# Binding a strand edge and a hydrophobic patch on a DUF4252 protein

This site on a DUF4252 domain-containing protein from Prevotellaceae poses two chemical problems: a strand edge needs hydrogen-bond partners, while a neighbouring hydrophobic patch lies among lysines and arginines. All structures and outcomes here are computed predictions, untested by experiment.

Target sequence: MKRKVFIFIMWLAAVITAQAQSGLSVSLLFEGKIIPQERMIETRVKGKSLTKYQLSFFRSVRFDLMDVKDIRRIRNLVEQDQQHSINSQSQKNHSLETIMLQLPKENGKNRYLCYKRLNSEITVVYMEGSLSSLDNLKNILK

Starting minibinder, 76 residues: NEKEQEKAILLLMTRGSAKDMKEYNLKPADADDDDNAVVTFTPNGPTVKVSDKQLRLIFRAALGDKSVAELIAELE

Predicted structure:
Amino acid sequence: MKRKVFIFIMWLAAVITAQAQSGLSVSLLFEGKIIPQERMIETRVKGKSLTKYQLSFFRSVRFDLMDVKDIRRIRNLVEQDQQHSINSQSQKNHSLETIMLQLPKENGKNRYLCYKRLNSEITVVYMEGSLSSLDNLKNILK
Amino acid sequence: NEKEQEKAILLLMTRGSAKDMKEYNLKPADADDDDNAVVTFTPNGPTVKVSDKQLRLIFRAALGDKSVAELIAELE
Repeated sequence: MKRKVFIFIMWLAAVITAQAQSGLSVSLLFEGKIIPQERMIETRVKGKSLTKYQLSFFRSVRFDLMDVKDIRRIRNLVEQDQQHSINSQSQKNHSLETIMLQLPKENGKNRYLCYKRLNSEITVVYMEGSLSSLDNLKNILK
Repeated sequence: NEKEQEKAILLLMTRGSAKDMKEYNLKPADADDDDNAVVTFTPNGPTVKVSDKQLRLIFRAALGDKSVAELIAELE
């Protein structure tokens, strides 16, 4: 009984992940499977006050990387998720790179993934909520 | 002392140290204030309640175009 249920759940997760990992490649990062947890600081925000920003969840990880290979590895995860985004915006200058993704809805929630590299500082942010667009996401910074 | 609390929030986002919460009198997670957001810093950081102003600072640090050092300099 337990084995059949477990296999079924894993099979469903694999199917959802293949169609949707959407579906996040960066989930490996948040799980500490790419950068060890002790090298990252995770910031998680919950509560009613998020609703004024049309958010229900905010989670970020921040870490420093100096090695170009490691930076590219993180960047590739974000690019994999970008391939499944429904909208994206990016900019890059000498010291700053940002990628903002609007991800497909899941369980009735809008989802967003943001990547920021400022010199050697990398921040990856995941958000959920009723926020309807990337343009509205930028308004929370103002 | 508000600026010191904002600096502590920024340092927690980079260091995750529980010492910063106690030193700067940050509001603990069980404070009776429904209007505040609950923020957890892991792996070894505290869970605290933050004001709306502090929450916007968290957003700017994570999503904005300034470094933590630049944000701290704006406070000073």

The binder's first strand pairs with target residues Glu42 to Lys46, and its third helix covers the patch around target Tyr53, Phe58 and Leu141. Each variant mutates the best binder so far, the working design, and its mutations carry forward only if it improves on that design.

## The strand edge and its flanking loops

Would aspartate 35 to asparagine, threonine 42 to glutamate and aspartate 65 to glutamate make the design bind less well? Yes, it is predicted to bind less well. Binder position 42 loses its hydrogen bonds to target Glu42, plausibly through charge repulsion. New loop contacts with target Ser49 and Leu96 do not compensate.

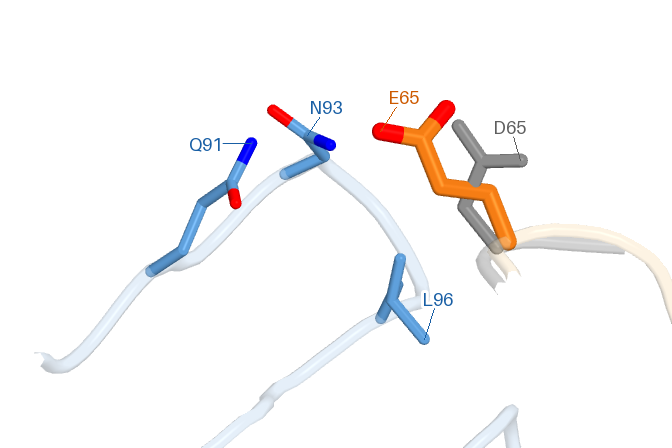
Aspartate 65 (gray) to glutamate (orange), with target Gln91, Asn93 and Leu96 in blue. The close-ups each come from a single predicted structure, whose polar contacts are dashed; the discussion ignores those that don't recur across predictions.

Is the variant with asparagine 36 to glycine, arginine 60 to alanine and valine 68 to isoleucine the better binder? Yes, it is predicted better and becomes the working design. Where asparagine only grazed target Ser49, Gly36 makes backbone hydrogen bonds to target Lys48 and Ser49, perhaps because glycine permits unusual backbone angles. Binder Ile68 also settles against target Arg62, so the credit may be shared.

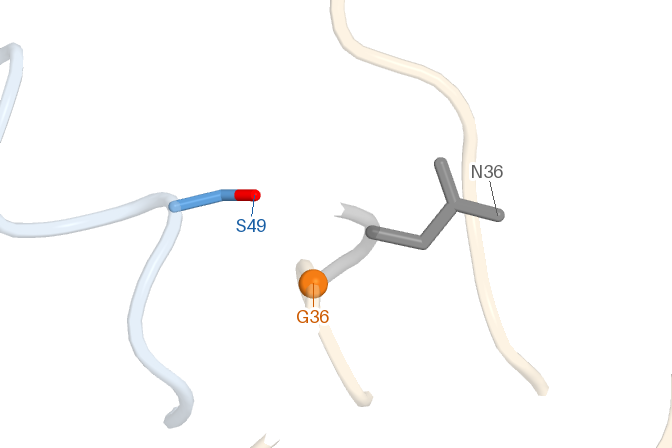
Asparagine 36 to glycine, with target Ser49.

## The third helix and the neighbouring strand

With phenylalanine 41 to glutamate, alanine 60 to leucine and alanine 62 to isoleucine, does the binder hold on as well? No, its predicted hold is far weaker. The strand loses its ring against target Thr43. Binder Ile62 reaches beyond target Phe58 to Thr43 and Ser60, but the binder shifts and its Gly36 loses backbone pairing.

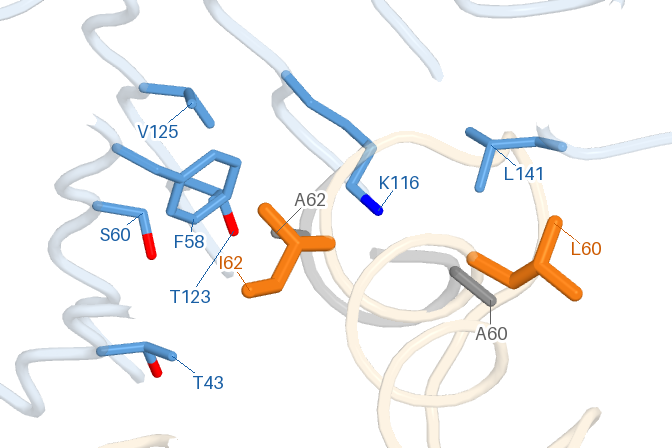
Alanine 62 to isoleucine and alanine 60 to leucine, with target Thr43, Phe58 and Leu141.

Do aspartate 32 to glutamate, arginine 56 to lysine and alanine 62 to lysine help or hurt? They hurt predicted binding. Binder Lys56 trades a bond to target Lys142 for contact with Tyr53, and loop bonds to target Lys46 and Lys48 disappear. Binder Lys62 hydrogen-bonds to target Thr43 and Ser60, but burying its charge may be costly.

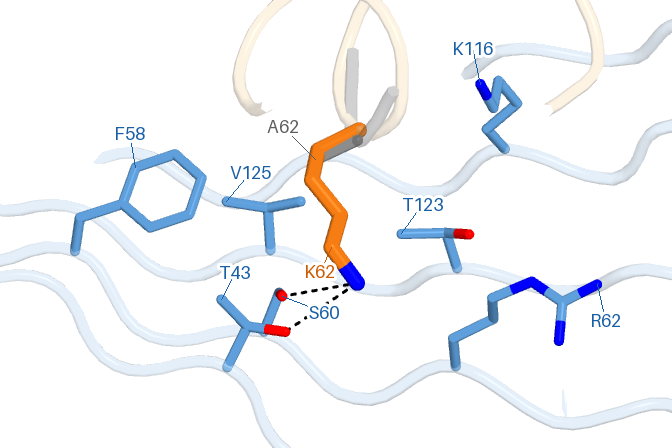
Alanine 62 to lysine, with target Thr43, Phe58 and Ser60.

Do glycine 36 to alanine, valine 38 to arginine and alanine 60 to phenylalanine strengthen binding? No, modelled binding weakens. Binder Arg38 preserves strand pairing and Phe60 gains contact with target Leu141. The likelier cause is binder Ala36, which lacks glycine's bonds to target Lys48 and Ser49.

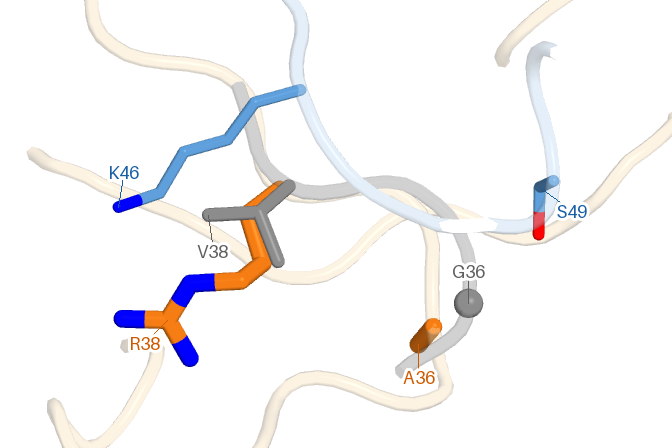
Glycine 36 to alanine and valine 38 to arginine, with target Lys46 and Ser49.

Would a variant with alanine 31 to valine, aspartate 33 to proline and leucine 55 to histidine bind less well? Yes, far less well in the prediction. Binder His55 keeps target Tyr53 but loses Val45, whose hydrocarbon side chain probably suits leucine better. The mutated loop also loses backbone bonds to target Lys46, Lys48 and Ser49.

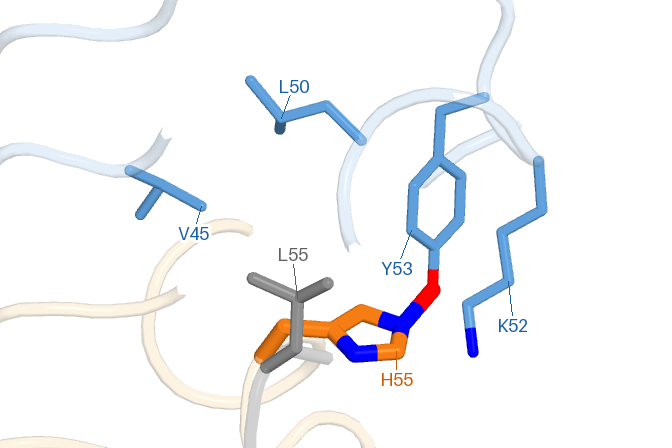
Leucine 55 to histidine, with target Val45 and Tyr53.

Do proline 43 to threonine, leucine 63 to proline and glycine 64 to serine make a better binder? No, it is predicted worse. Binder Leu63 nestles among target Cys114, Val125, Met127 and Leu141, whereas proline retains only the last and may distort the helix. Binder Ser64 keeps the backbone bond to target Lys116.

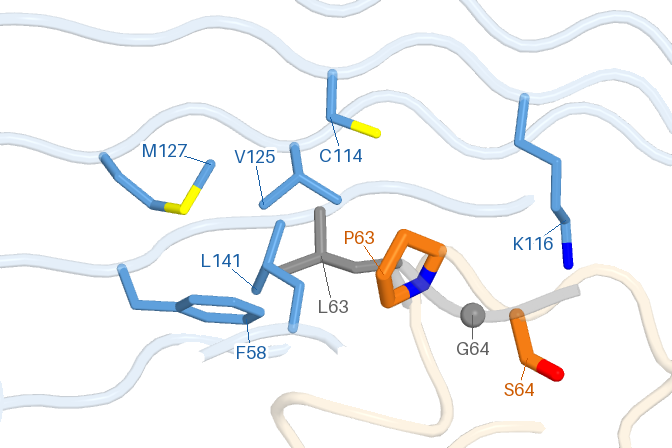
Leucine 63 to proline and glycine 64 to serine, with target Cys114, Lys116 and Leu141.

After phenylalanine 59 to valine, alanine 60 to glutamine and serine 67 to alanine, does the binder hold on as well? No, its computed hold is weaker. Binder Phe59 spans target Tyr53, Phe58 and Ile140, a gap valine seems too short to fill. The other two positions remain peripheral.

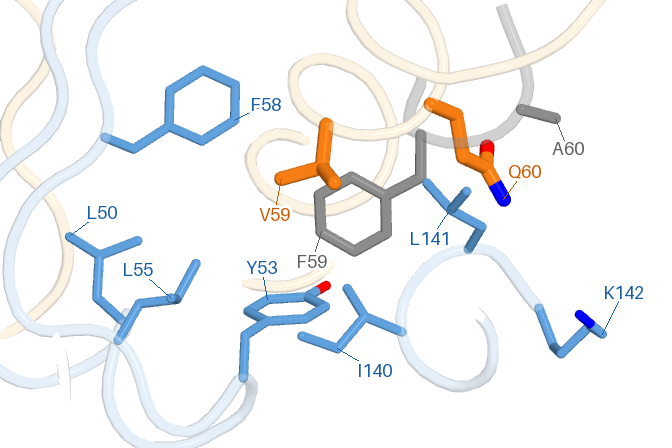
Phenylalanine 59 to valine and alanine 60 to glutamine, with target Tyr53, Phe58 and Ile140.

Do phenylalanine 41 to arginine, arginine 56 to tryptophan and isoleucine 58 to glutamine help or hurt? They hurt predicted binding greatly. Binder position 41 moves from target Thr43 to Ile41, while binder Gln58 bonds to that threonine, bringing a possibly unwelcome polar group beside target Phe58. The tryptophan gains packing against target Leu141, but loop bonds to target Lys46 and Lys48 vanish.

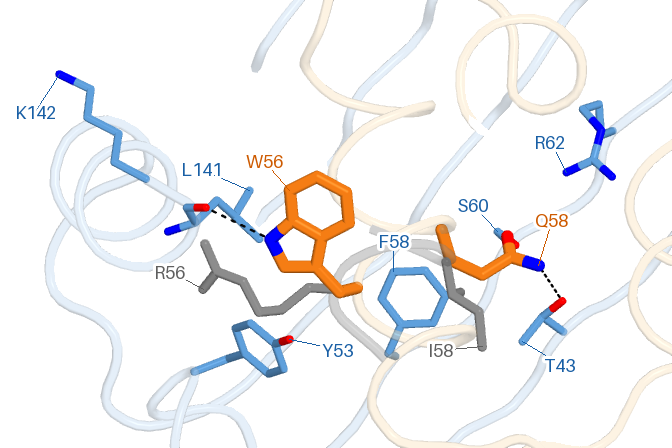
Isoleucine 58 to glutamine and arginine 56 to tryptophan, with target Thr43, Phe58 and Leu141.

## The loops at the rim

Do asparagine 1 to serine, glycine 16 to proline and aspartate 34 to leucine strengthen binding? Yes, predicted binding strengthens, and this becomes the working design. Binder Pro16 rests on target Ile41, which glycine only brushed. Binder Leu34 adds contact with target Gly47 while keeping the backbone bond to Lys48. Added nonpolar contact is the likely benefit, since binder Ser1 stays off the interface.

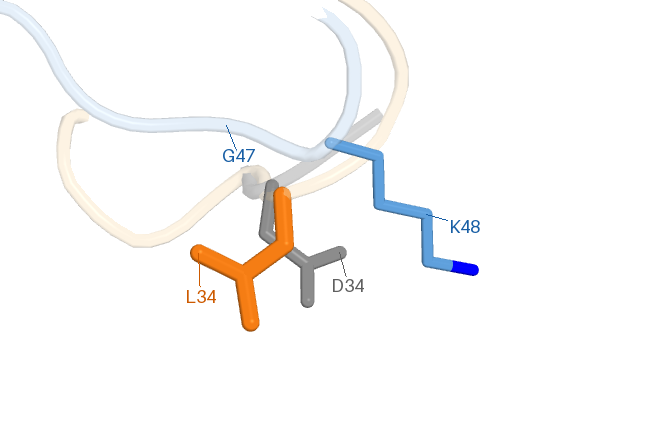
Aspartate 34 to leucine, with target Gly47 and Lys48.

Would threonine 14 to glutamate, glycine 36 to histidine and leucine 63 to valine make the design bind less well? Yes, weaker binding is expected. Binder His36 loses the backbone bonds to target Lys48 and Ser49, and the shorter binder Val63 misses target Met127. Either loss could matter.

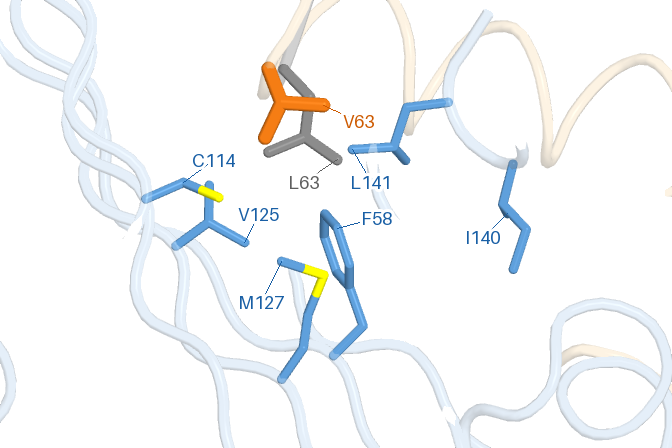
Leucine 63 to valine, with target Cys114, Val125 and Met127.

Is the variant with aspartate 20 to leucine, aspartate 35 to asparagine and leucine 57 to isoleucine the better binder? No, it is predicted comparable and is not kept. None of these positions had a lasting target contact, and Asn35 now merely grazes target Lys48.

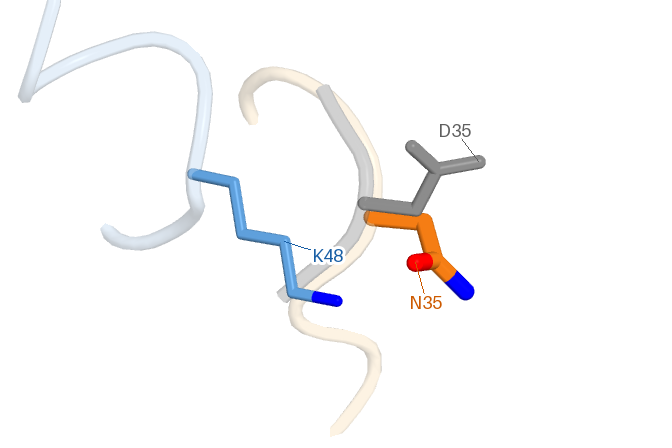
Aspartate 35 to asparagine, with target Lys48.

With alanine 31 to valine, glycine 36 to alanine and alanine 37 to threonine, does the binder hold on as well? No, its modelled hold weakens. Binder Thr37 gains hydrogen bonds to target Ser49, but binder positions 34 and 36 lose their backbone pairing, again suggesting that this loop depends on glycine.

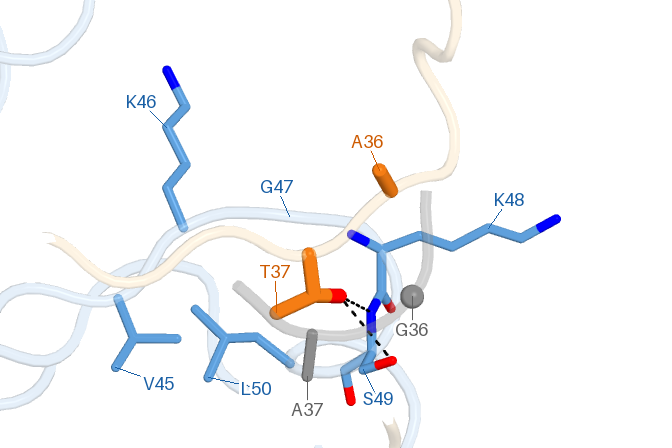
Alanine 37 to threonine and glycine 36 to alanine, with target Lys48 and Ser49.

## The two ends of the third helix

Do methionine 13 to leucine, alanine 62 to valine and glycine 64 to leucine help or hurt? They hurt predicted binding greatly. Binder Val62 still meets target Phe58, but binder Leu64 exchanges the backbone bond to target Lys116 for contact with Lys138. The turn after the helix may be rearranged, and binder Pro16 also leaves target Ile41.

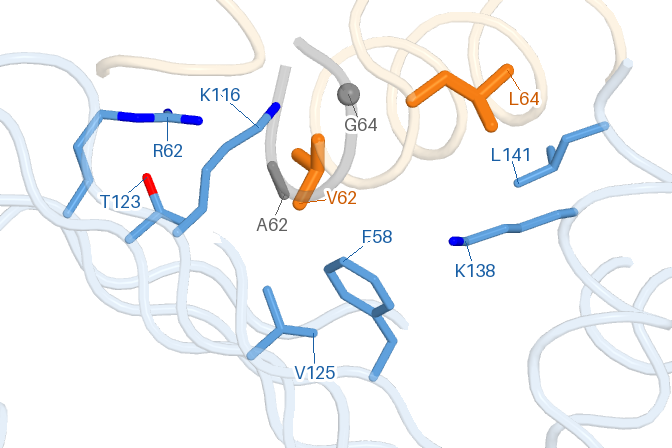
Alanine 62 to valine and glycine 64 to leucine, with target Phe58, Lys116 and Lys138.

Do leucine 34 to tryptophan, proline 43 to glutamine and leucine 63 to valine strengthen binding? No, computed binding is far weaker. Binder Val63 again misses target Met127, the tryptophan leans on target Lys48 instead of Gly47, and binder Thr42 loses a hydrogen bond to target Glu42. These modest changes do not explain so large a drop.

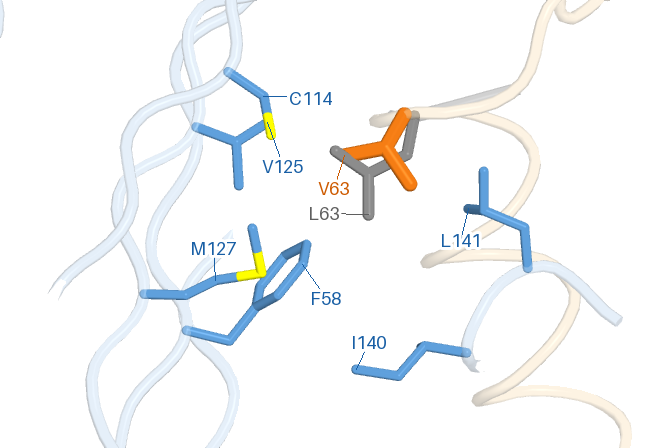
Leucine 63 to valine, with target Val125, Met127 and Leu141.

Would a variant with leucine 34 to valine, alanine 62 to phenylalanine and glycine 64 to proline bind less well? Yes, it is predicted to bind far less well. Binder Val34 keeps leucine's contacts, but Pro64 loses the bond to target Lys116. Binder Phe62 touches more of the sheet yet may displace its helix, which loses contacts with target Leu50 and Ile140.

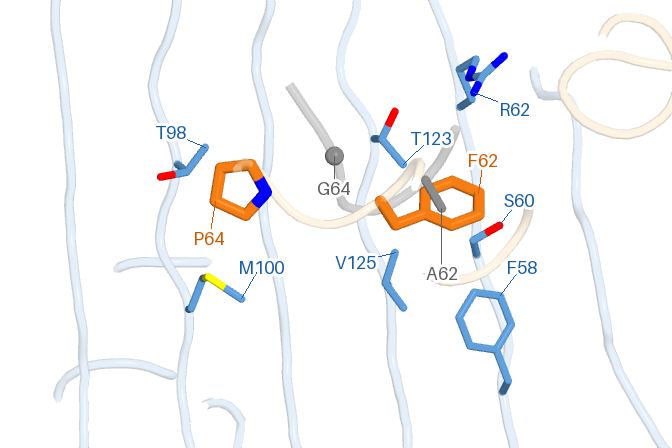
Alanine 62 to phenylalanine and glycine 64 to proline, with target Phe58, Thr98 and Met100.

Do phenylalanine 41 to leucine, arginine 56 to lysine and alanine 62 to valine make a better binder? No, it is predicted worse. Binder Leu41 and Val62 keep their packing partners, while Lys56 leaves target Tyr53 for the backbone of Lys142. Binder Leu55 and Ile58 lose target Leu50 and Phe58 respectively, suggesting that the helix sits less snugly.

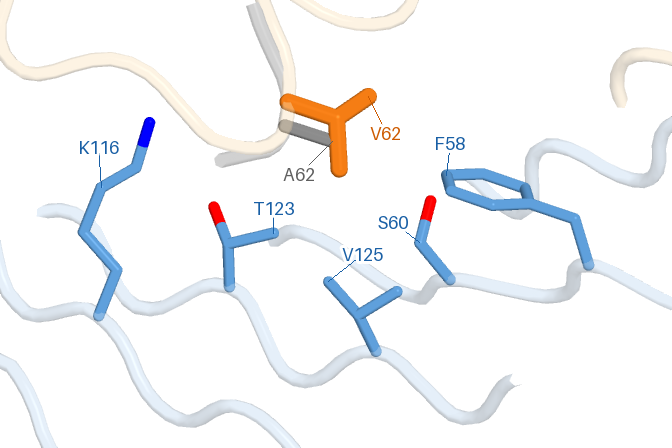
Alanine 62 to valine, with target Phe58 and Lys116.

After threonine 14 to tyrosine, aspartate 52 to tryptophan and lysine 66 to glutamate, does the binder hold on as well? No, it is predicted far worse, and it cannot be placed reliably on the target. Removing Asp52's salt bridge to target Lys52 and hydrogen bond to target Tyr53 is a plausible cause, but the new contacts are unknown.

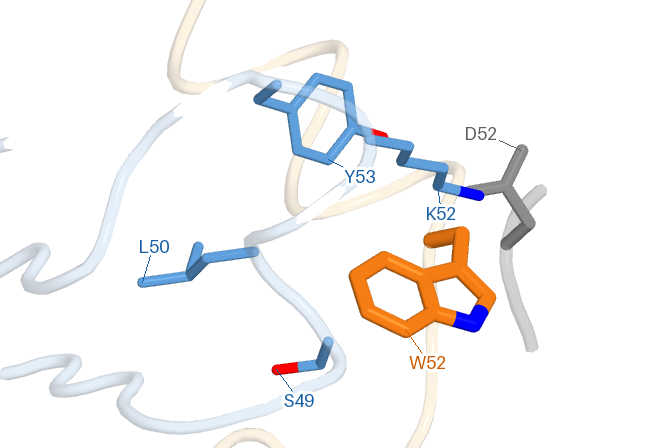
Aspartate 52 to tryptophan, with target Lys52 and Tyr53.

## The whole interface

The best design overall carries Ser1, Pro16, Leu34, Gly36, Ala60 and Ile68. It is predicted to bind better than the start, with a confidently modelled interface.

Final sequence: SEKEQEKAILLLMTRPSAKDMKEYNLKPADADDLDGAVVTFTPNGPTVKVSDKQLRLIFAAALGDKSIAELIAELE

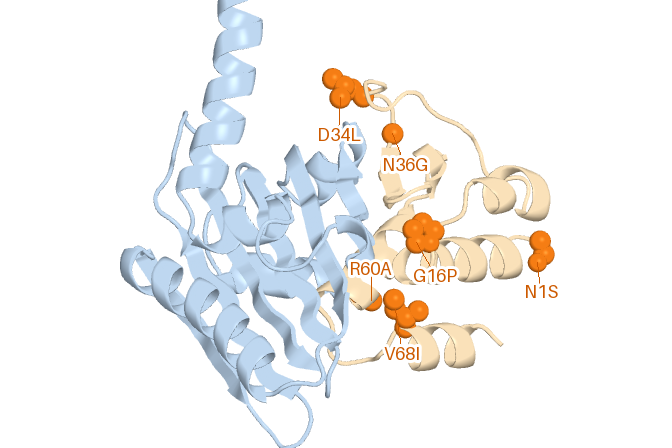
The final complex, with the target pale blue, the binder pale orange and side chains that differ from the start as orange spheres.

Because the mutations come in groups, preferences at single positions are inferences. Along the edge, the predictions favor backbone pairing from binder Val38, Thr40 and Thr42 to target Lys46, Arg44 and Glu42, extended through a loop with glycine at binder position 36. Nonpolar binder side chains flank this seam: Pro16, Leu34, Phe41 and Ile68 meet target Ile41, Gly47, Thr43 and Arg62 respectively.

Over the patch, they favor a binder helix with hydrophobic Leu55 and Ile58, aromatic Phe59, small Ala62 and the full reach of Leu63. Acidic Asp52 at one end pairs with target Lys52, and flexible Gly64 at the other bonds to target Lys116. In the binder, they argue against charge at 41, an acid at 42, polar groups at 55 or 58, shorter side chains at 59 or 63, and added bulk at 36, 52, 62 or 64, even where that bulk makes new contacts.